# Reading a nanobody interface on cytochrome c

The starting design is a nanobody that lies across a largely hydrophobic patch of cytochrome c from a Chitinophagaceae bacterium. Every structure and outcome here is computed, with nothing measured in an assay.

Target: MRFFYSIAISVVMISCNNSSGKQAGNKINPNIDAAGLYSMHCASCHKCDIDFTGPSLKGAADRWKDPELMYEFIRNPISVIQKDSYAAELQKKYKTVMIPSMLSREEIDAVLDYCNNQ

Starting design: EVQLVESGGGLVQPGGSLRLSCAASGRLFGLLFHGWYRQAPGKGRELVAGIYVRPPRKGYADSVKGRFTISRDNAKNTLYLQMNSLRPEDTAVYYCAFFGLVDGHTQPSFKVYWGQGTLVTVSS

Numbering runs sequentially along each chain, without an antibody scheme, and swaps always refer to the binder.

The target's loop from Val97 to Pro100 lies against the binder's Phe99, with Leu32, Phe33 and Phe110 gathered around target Ile99. The binder's framework residues Tyr37 and Trp114 meet helical Ile78 on the target, while CDR2 reaches target Met40 and His41. This is the first working design.

## CDR2 and its neighbours

Problem: With Y52K, P55S and G59L, would you predict a stronger or weaker binder?

Solution: Neither; predicted binding is comparable. The binder's Lys52 hydrogen-bonds to the backbone of target His41, where tyrosine simply rested, and Leu59 covers target Pro100 to Met102. However, Ser55 gives up target Met40, and the binder's backbone bond to target Thr96 disappears. Gains and losses may cancel, and the working design stays.

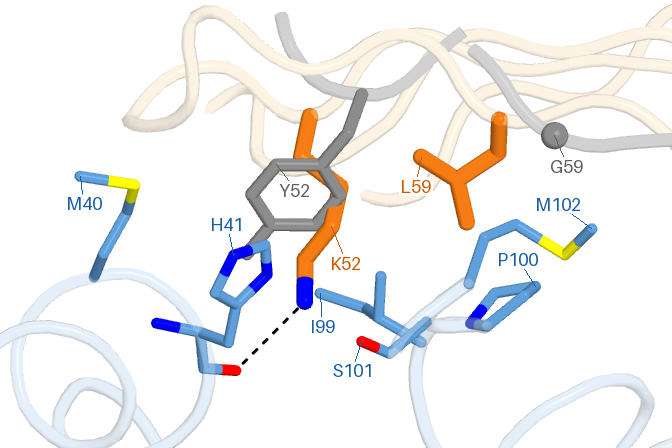
Y52K and G59L near target His41 and Met102, with old side chains gray, new ones orange and target residues blue. These views use one predicted model apiece and draw its polar contacts as dashes; a bond that most other predictions lack is treated as absent in the text.

Problem: Should you prioritize R57W with G59W when choosing binders to make?

Solution: No; predicted binding falls. The binder loses Arg57, its salt-bridge partner for target Glu107, and gains two bulky rings. No reliable placement emerges, so crowding is only a guess.

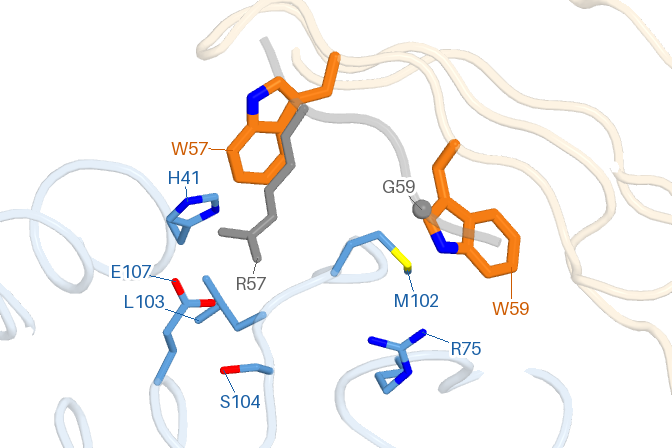
R57W and G59W with target His41, Met102 and Glu107.

Problem: Do L32I, Y52K and R57F compromise predicted binding?

Solution: No, they roughly match the working design, which stays. The binder's Ile32 keeps leucine's contact with target Ile99, and Lys52 hydrogen-bonds to target His41. Phe57 finds no lasting partner, suggesting that the salt bridge is dispensable.

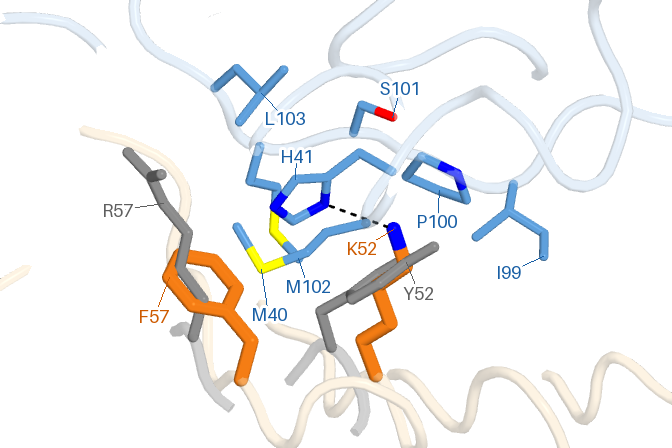
Y52K and R57F near target His41 and Met102.

## Around the target's Ile99

Problem: Would you expect F33L, P55R and F110R to strengthen or weaken binding?

Solution: Predicted binding weakens, and the complex becomes uncertain. The binder's Phe110 lay against target Cys45 and Ile99, a nonpolar spot that may suit charged arginine poorly, though no swap is tested alone.

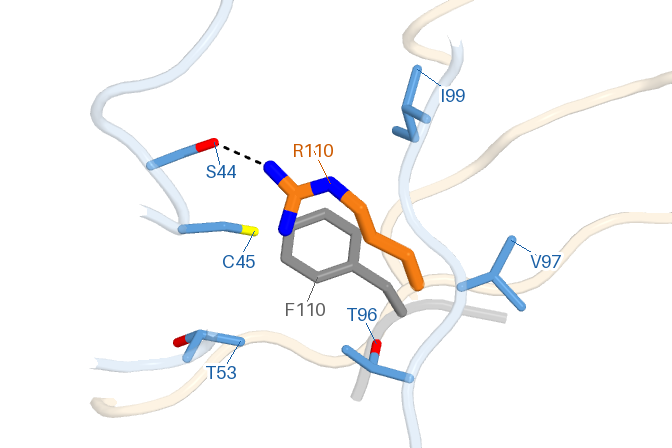
F110R with target Cys45, Thr96 and Ile99.

Problem: Do F33L, R54K and P55K deserve priority?

Solution: Not particularly; predicted binding is about unchanged, and none is kept. The binder's Leu33 still meets target Ile99 and Pro100, so a ring seems optional there. Lys55 retains target Met40, and position 54 remains unengaged.

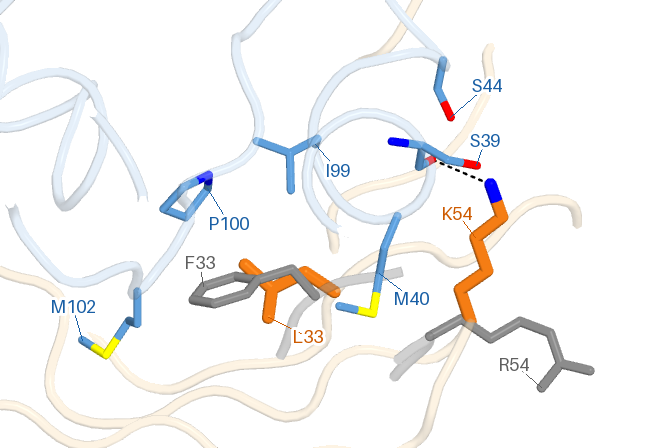
F33L and R54K with target Met40, Ile99 and Pro100.

Problem: Is modelled binding compromised by P55D, R57W and F99L?

Solution: Yes, and the binder has no dependable placement. Its Phe99 spanned target Ile78 and Val97 to Pro100, which leucine may cover less well. R57W also appeared in an earlier loss, so the cause stays open.

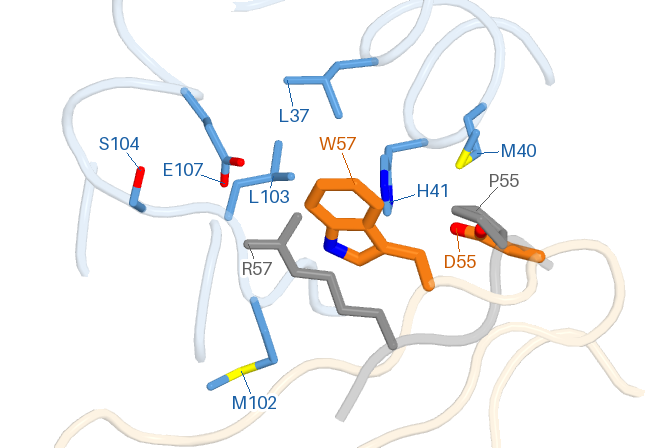
R57W and P55D with target Met40, His41 and Glu107.

Problem: Do F33W, R54S and V112I give a stronger or weaker predicted binder?

Solution: Weaker in the prediction, with no trustworthy structure to inspect. The binder's position 33 tolerated leucine against target Ile99 and Pro100, but tryptophan may be too large. Branching at its position 112, beside target Val97, could also matter.

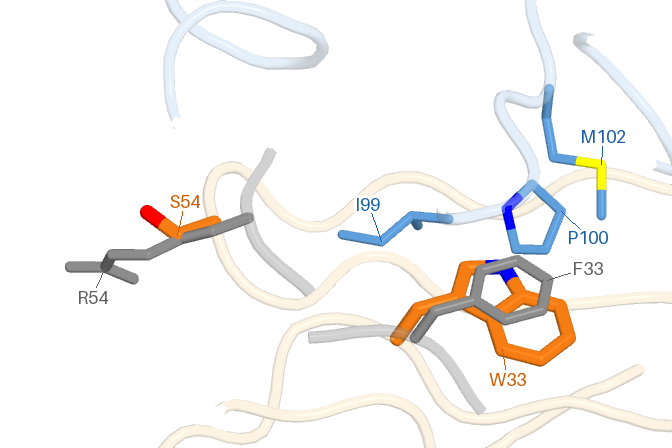
F33W and R54S with target Ile99, Pro100 and Met102.

Problem: Should R57F, F99V and F110M move up your list?

Solution: No; predicted binding drops and the arrangement is unresolved. R57F was tolerated earlier, which points tentatively to removing both CDR3 rings from around target Ile99.

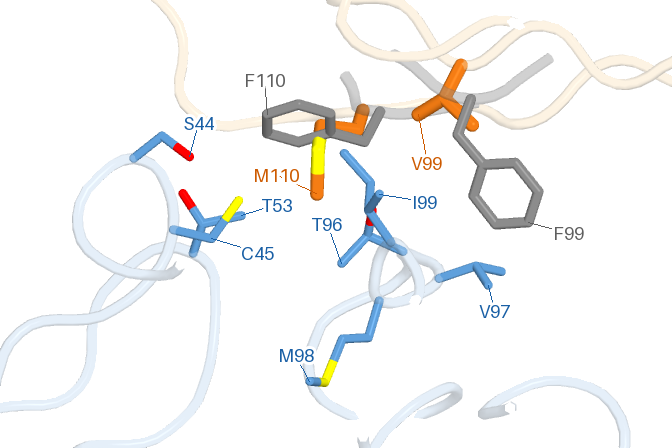
F110M and F99V with target Cys45, Val97 and Ile99.

## CDR2, CDR3 and the edges of the patch

Problem: Do P55S and G59R compromise predicted binding?

Solution: No, they bring a large predicted improvement and enter the working design. The binder's Gly59 only grazed target Met102. Arg59 lies along it and hydrogen-bonds to target Asn76 and the backbones of Arg75 and Ser101, as its long reach and multiple donors allow.

The binder resettles, bringing Tyr52 and Arg57 onto target Met102 and giving up the salt bridge. Ser55 leaves target Met40 and finds no steady partner, so arginine is the likelier source of the gain.

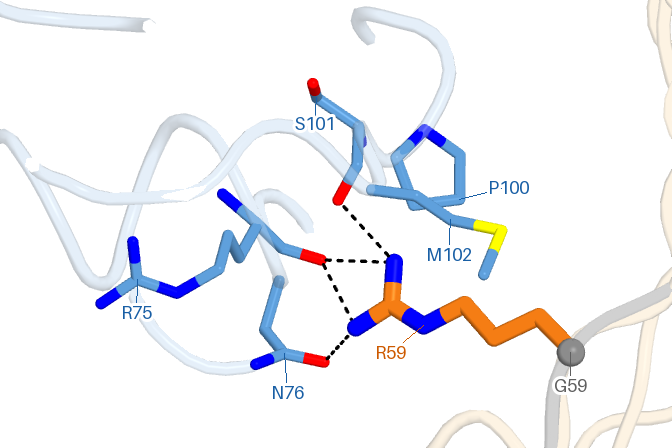
G59R with target Arg75, Asn76, Ser101 and Met102, the old binder overlaid on the new pose.

Problem: With F99Y and D103L, is the binder predicted to be stronger or weaker?

Solution: Weaker by prediction, so both are dropped. The binder shifts, its Tyr99 keeping target Val97 and Ile99 and adding Pro100, while position 103 stays unengaged. These contacts do not explain the loss, though a hydroxyl may be unwelcome on this greasy surface.

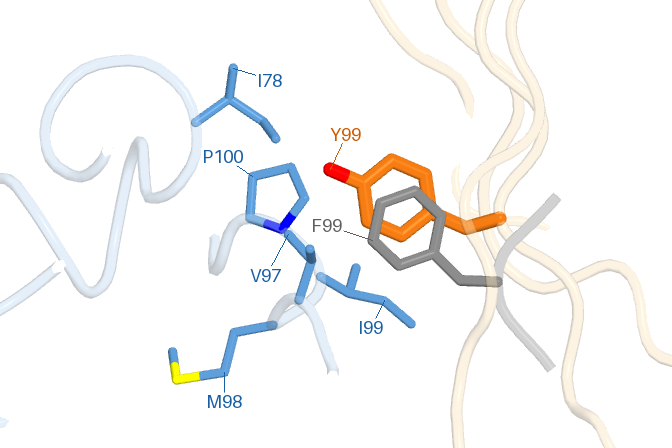
F99Y with target Ile78, Val97, Ile99 and Pro100.

Problem: Is there reason to prioritize L101M with D103N?

Solution: No particular reason; predicted binding holds level, and the working design stays. Neither binder position had a steady partner, and Met101 now merely brushes target Ser44.

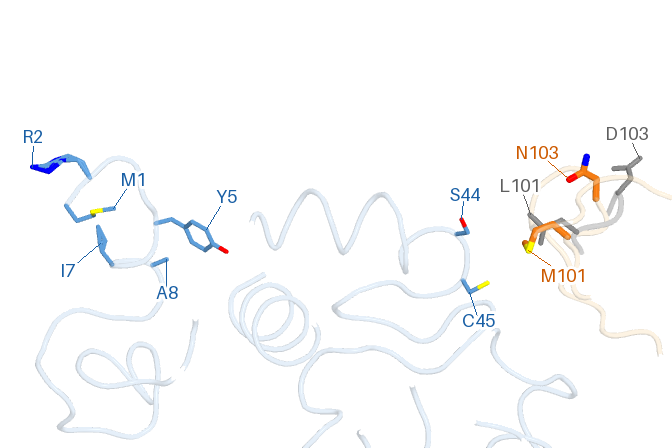
L101M and D103N with target Ser44 and Cys45.

Problem: Do Y52V, S55T and Q107R compromise modelled binding?

Solution: Yes, severely. The binder's Tyr52 covered target Ile99, Pro100 and Met102 and hydrogen-bonded to the Pro100 backbone; valine keeps only Met102. As the binder moves, its Arg59 lets go of target Asn76 and Ser101. Arg107 gains target Phe52 and Thr53, and Thr55 skims target Met40, but losing the tyrosine probably outweighs this.

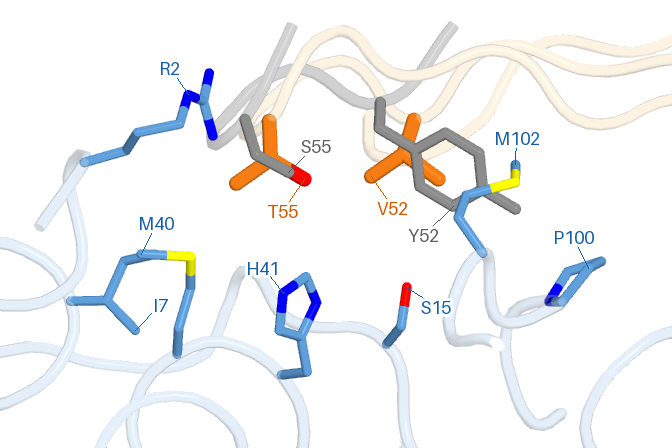
Y52V and S55T with target Met40, Pro100 and Met102.

Problem: Would you predict stronger or weaker binding after F29D, G30N and R59G?

Solution: Much weaker predicted binding. The binder's positions 29 and 30 have no steady partners before or after, whereas Gly59 forfeits arginine's hydrogen bonds to target Arg75, Asn76 and Ser101. Starting contacts return, including the salt bridge, which supports Arg59 as the anchor of the newer arrangement.

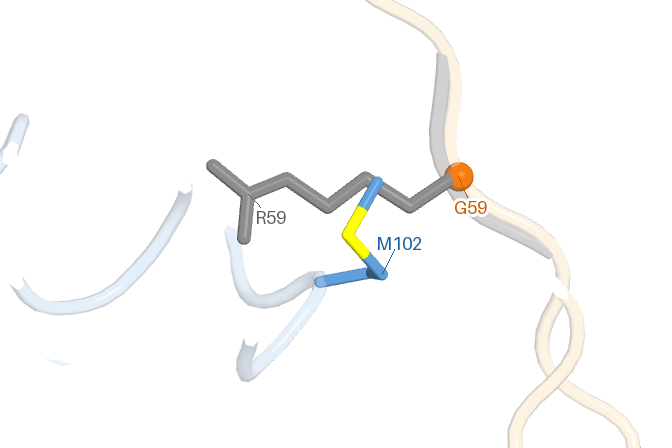
R59G beside target Met102, the old binder overlaid on the new pose.

Problem: Would you prioritize Y52L, R54Y and L101R?

Solution: No; predicted binding falls sharply. Like valine, the binder's Leu52 retains only target Met102, and its Phe110 slips off target Thr96 and Ile99. Tyr54 and Arg101 offer almost no contact. Hydrophobicity alone seems unable to replace tyrosine's reach and hydrogen bond.

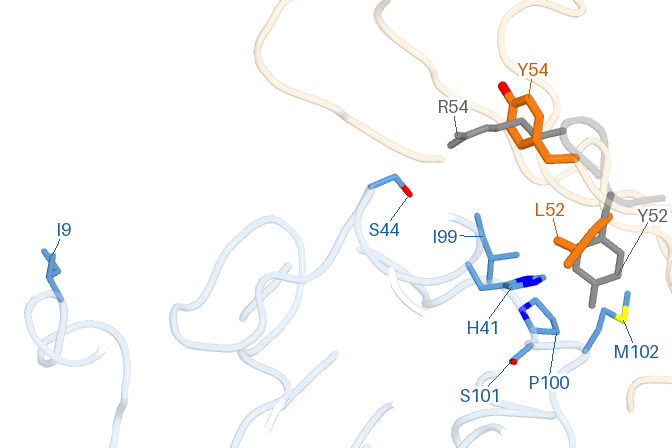
Y52L and R54Y with target Ile99, Pro100 and Met102.

## From the target's Phe52 to its Met102

Problem: Do S55T, F110V and V112L compromise predicted binding?

Solution: No, predicted binding improves, and all three are carried forward. The binder's Val110 trades phenylalanine's contact with target Ile99 for Val97 and forms a backbone bond to Thr96. Longer Leu112 reaches target Ile78, while Thr55 stays unengaged.

The binder also shifts, letting its Gln107 and Pro108 hydrogen-bond to the backbone of target Phe52 and Thr53. The smaller residue at 110 may let CDR3 settle closer, but the credit cannot be divided.

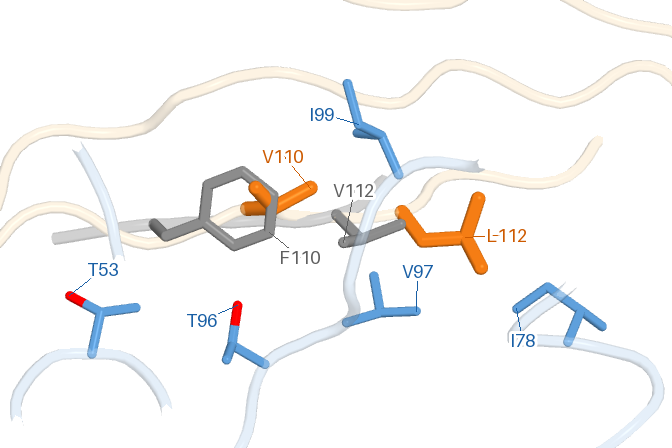
F110V and V112L with target Ile78, Thr96 and Val97.

Problem: Are K58W and R59S expected to make a stronger or weaker binder?

Solution: A far weaker one in the prediction. The binder's Trp58, like lysine, hardly reaches target Met102. Ser59 touches that methionine but loses arginine's hydrogen bonds, presumably being too short, and the binder's Leu47 and Tyr52 lose their packing against target Pro100.

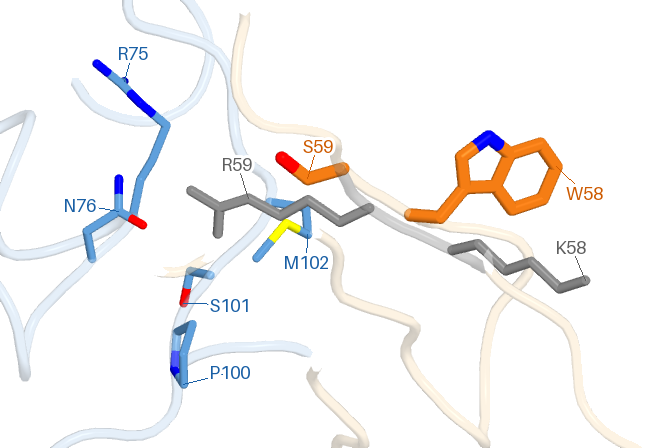
R59S and K58W with target Arg75, Asn76, Ser101 and Met102.

Problem: Should Y52G, P108Y and L112K be a priority?

Solution: No; predicted binding drops steeply, leaving no credible placement. The swaps remove the binder's tyrosine from target Pro100, replace the proline against target Phe52, and put a charge where leucine met target Ile78. Any could be responsible.

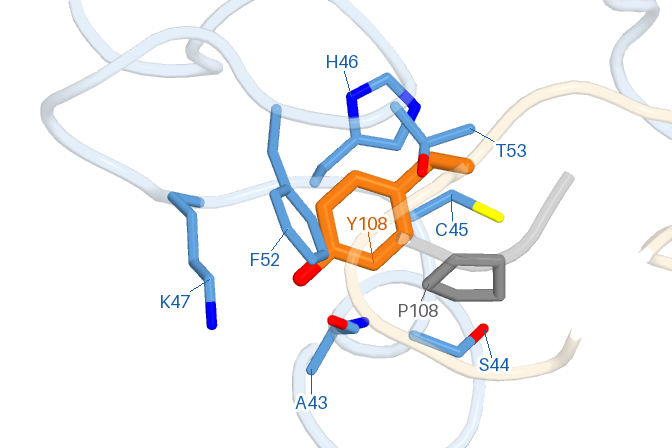
P108Y with target Phe52 and Thr53, the variant overlaid on the earlier design's pose.

Problem: Do G100V, L101Q and Q107R compromise modelled binding?

Solution: No, modelled binding improves, and all are kept. The binder's Arg107 preserves glutamine's contact and backbone bond with target Phe52 and extends to Thr53. Val100 and Gln101 have no steady partners but could shape the loop. Q107R also featured in a large loss alongside Y52V, so any benefit seems to depend on context.

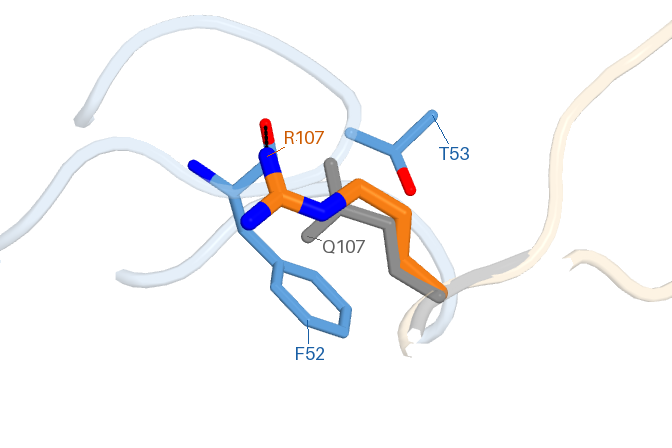
Q107R with target Phe52 and Thr53.

## The whole interface

The best design overall carries P55T, G59R, G100V, L101Q, Q107R, F110V and V112L. It has a confidently modelled interface and is predicted to bind far better than the start.

Final design: EVQLVESGGGLVQPGGSLRLSCAASGRLFGLLFHGWYRQAPGKGRELVAGIYVRTPRKRYADSVKGRFTISRDNAKNTLYLQMNSLRPEDTAVYYCAFFVQVDGHTRPSVKLYWGQGTLVTVSS

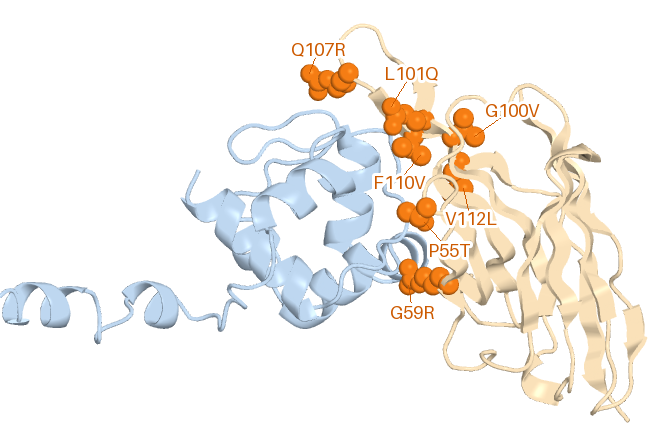
The final complex, with the target pale blue, the binder pale orange and side chains that differ from the start as orange spheres.

The predictions favor a hydrophobic centre bordered by hydrogen bonds, many to the target's backbone. Target Ile78, Val97, Ile99 and Pro100 suit nonpolar side chains: the binder's Leu32, Phe33, Phe99, Val110 and Leu112, supported by framework Tyr37, Leu47 and Trp114.

On one side, the predictions favor binder Arg59 reaching target Arg75, Asn76 and Ser101, despite the nearby like charge, with binder Tyr52 against target Pro100 and Met102. On the other, they favor binder Arg107 and Pro108 along target Phe52 and Thr53.

They argue against shortening binder position 59 or, with Arg59 present, putting valine, leucine or glycine at 52. More tentatively, since other swaps came along each time, they disfavor replacing the binder's Phe99, adding charge at 110 or 112, and placing tryptophan at 33 or 57.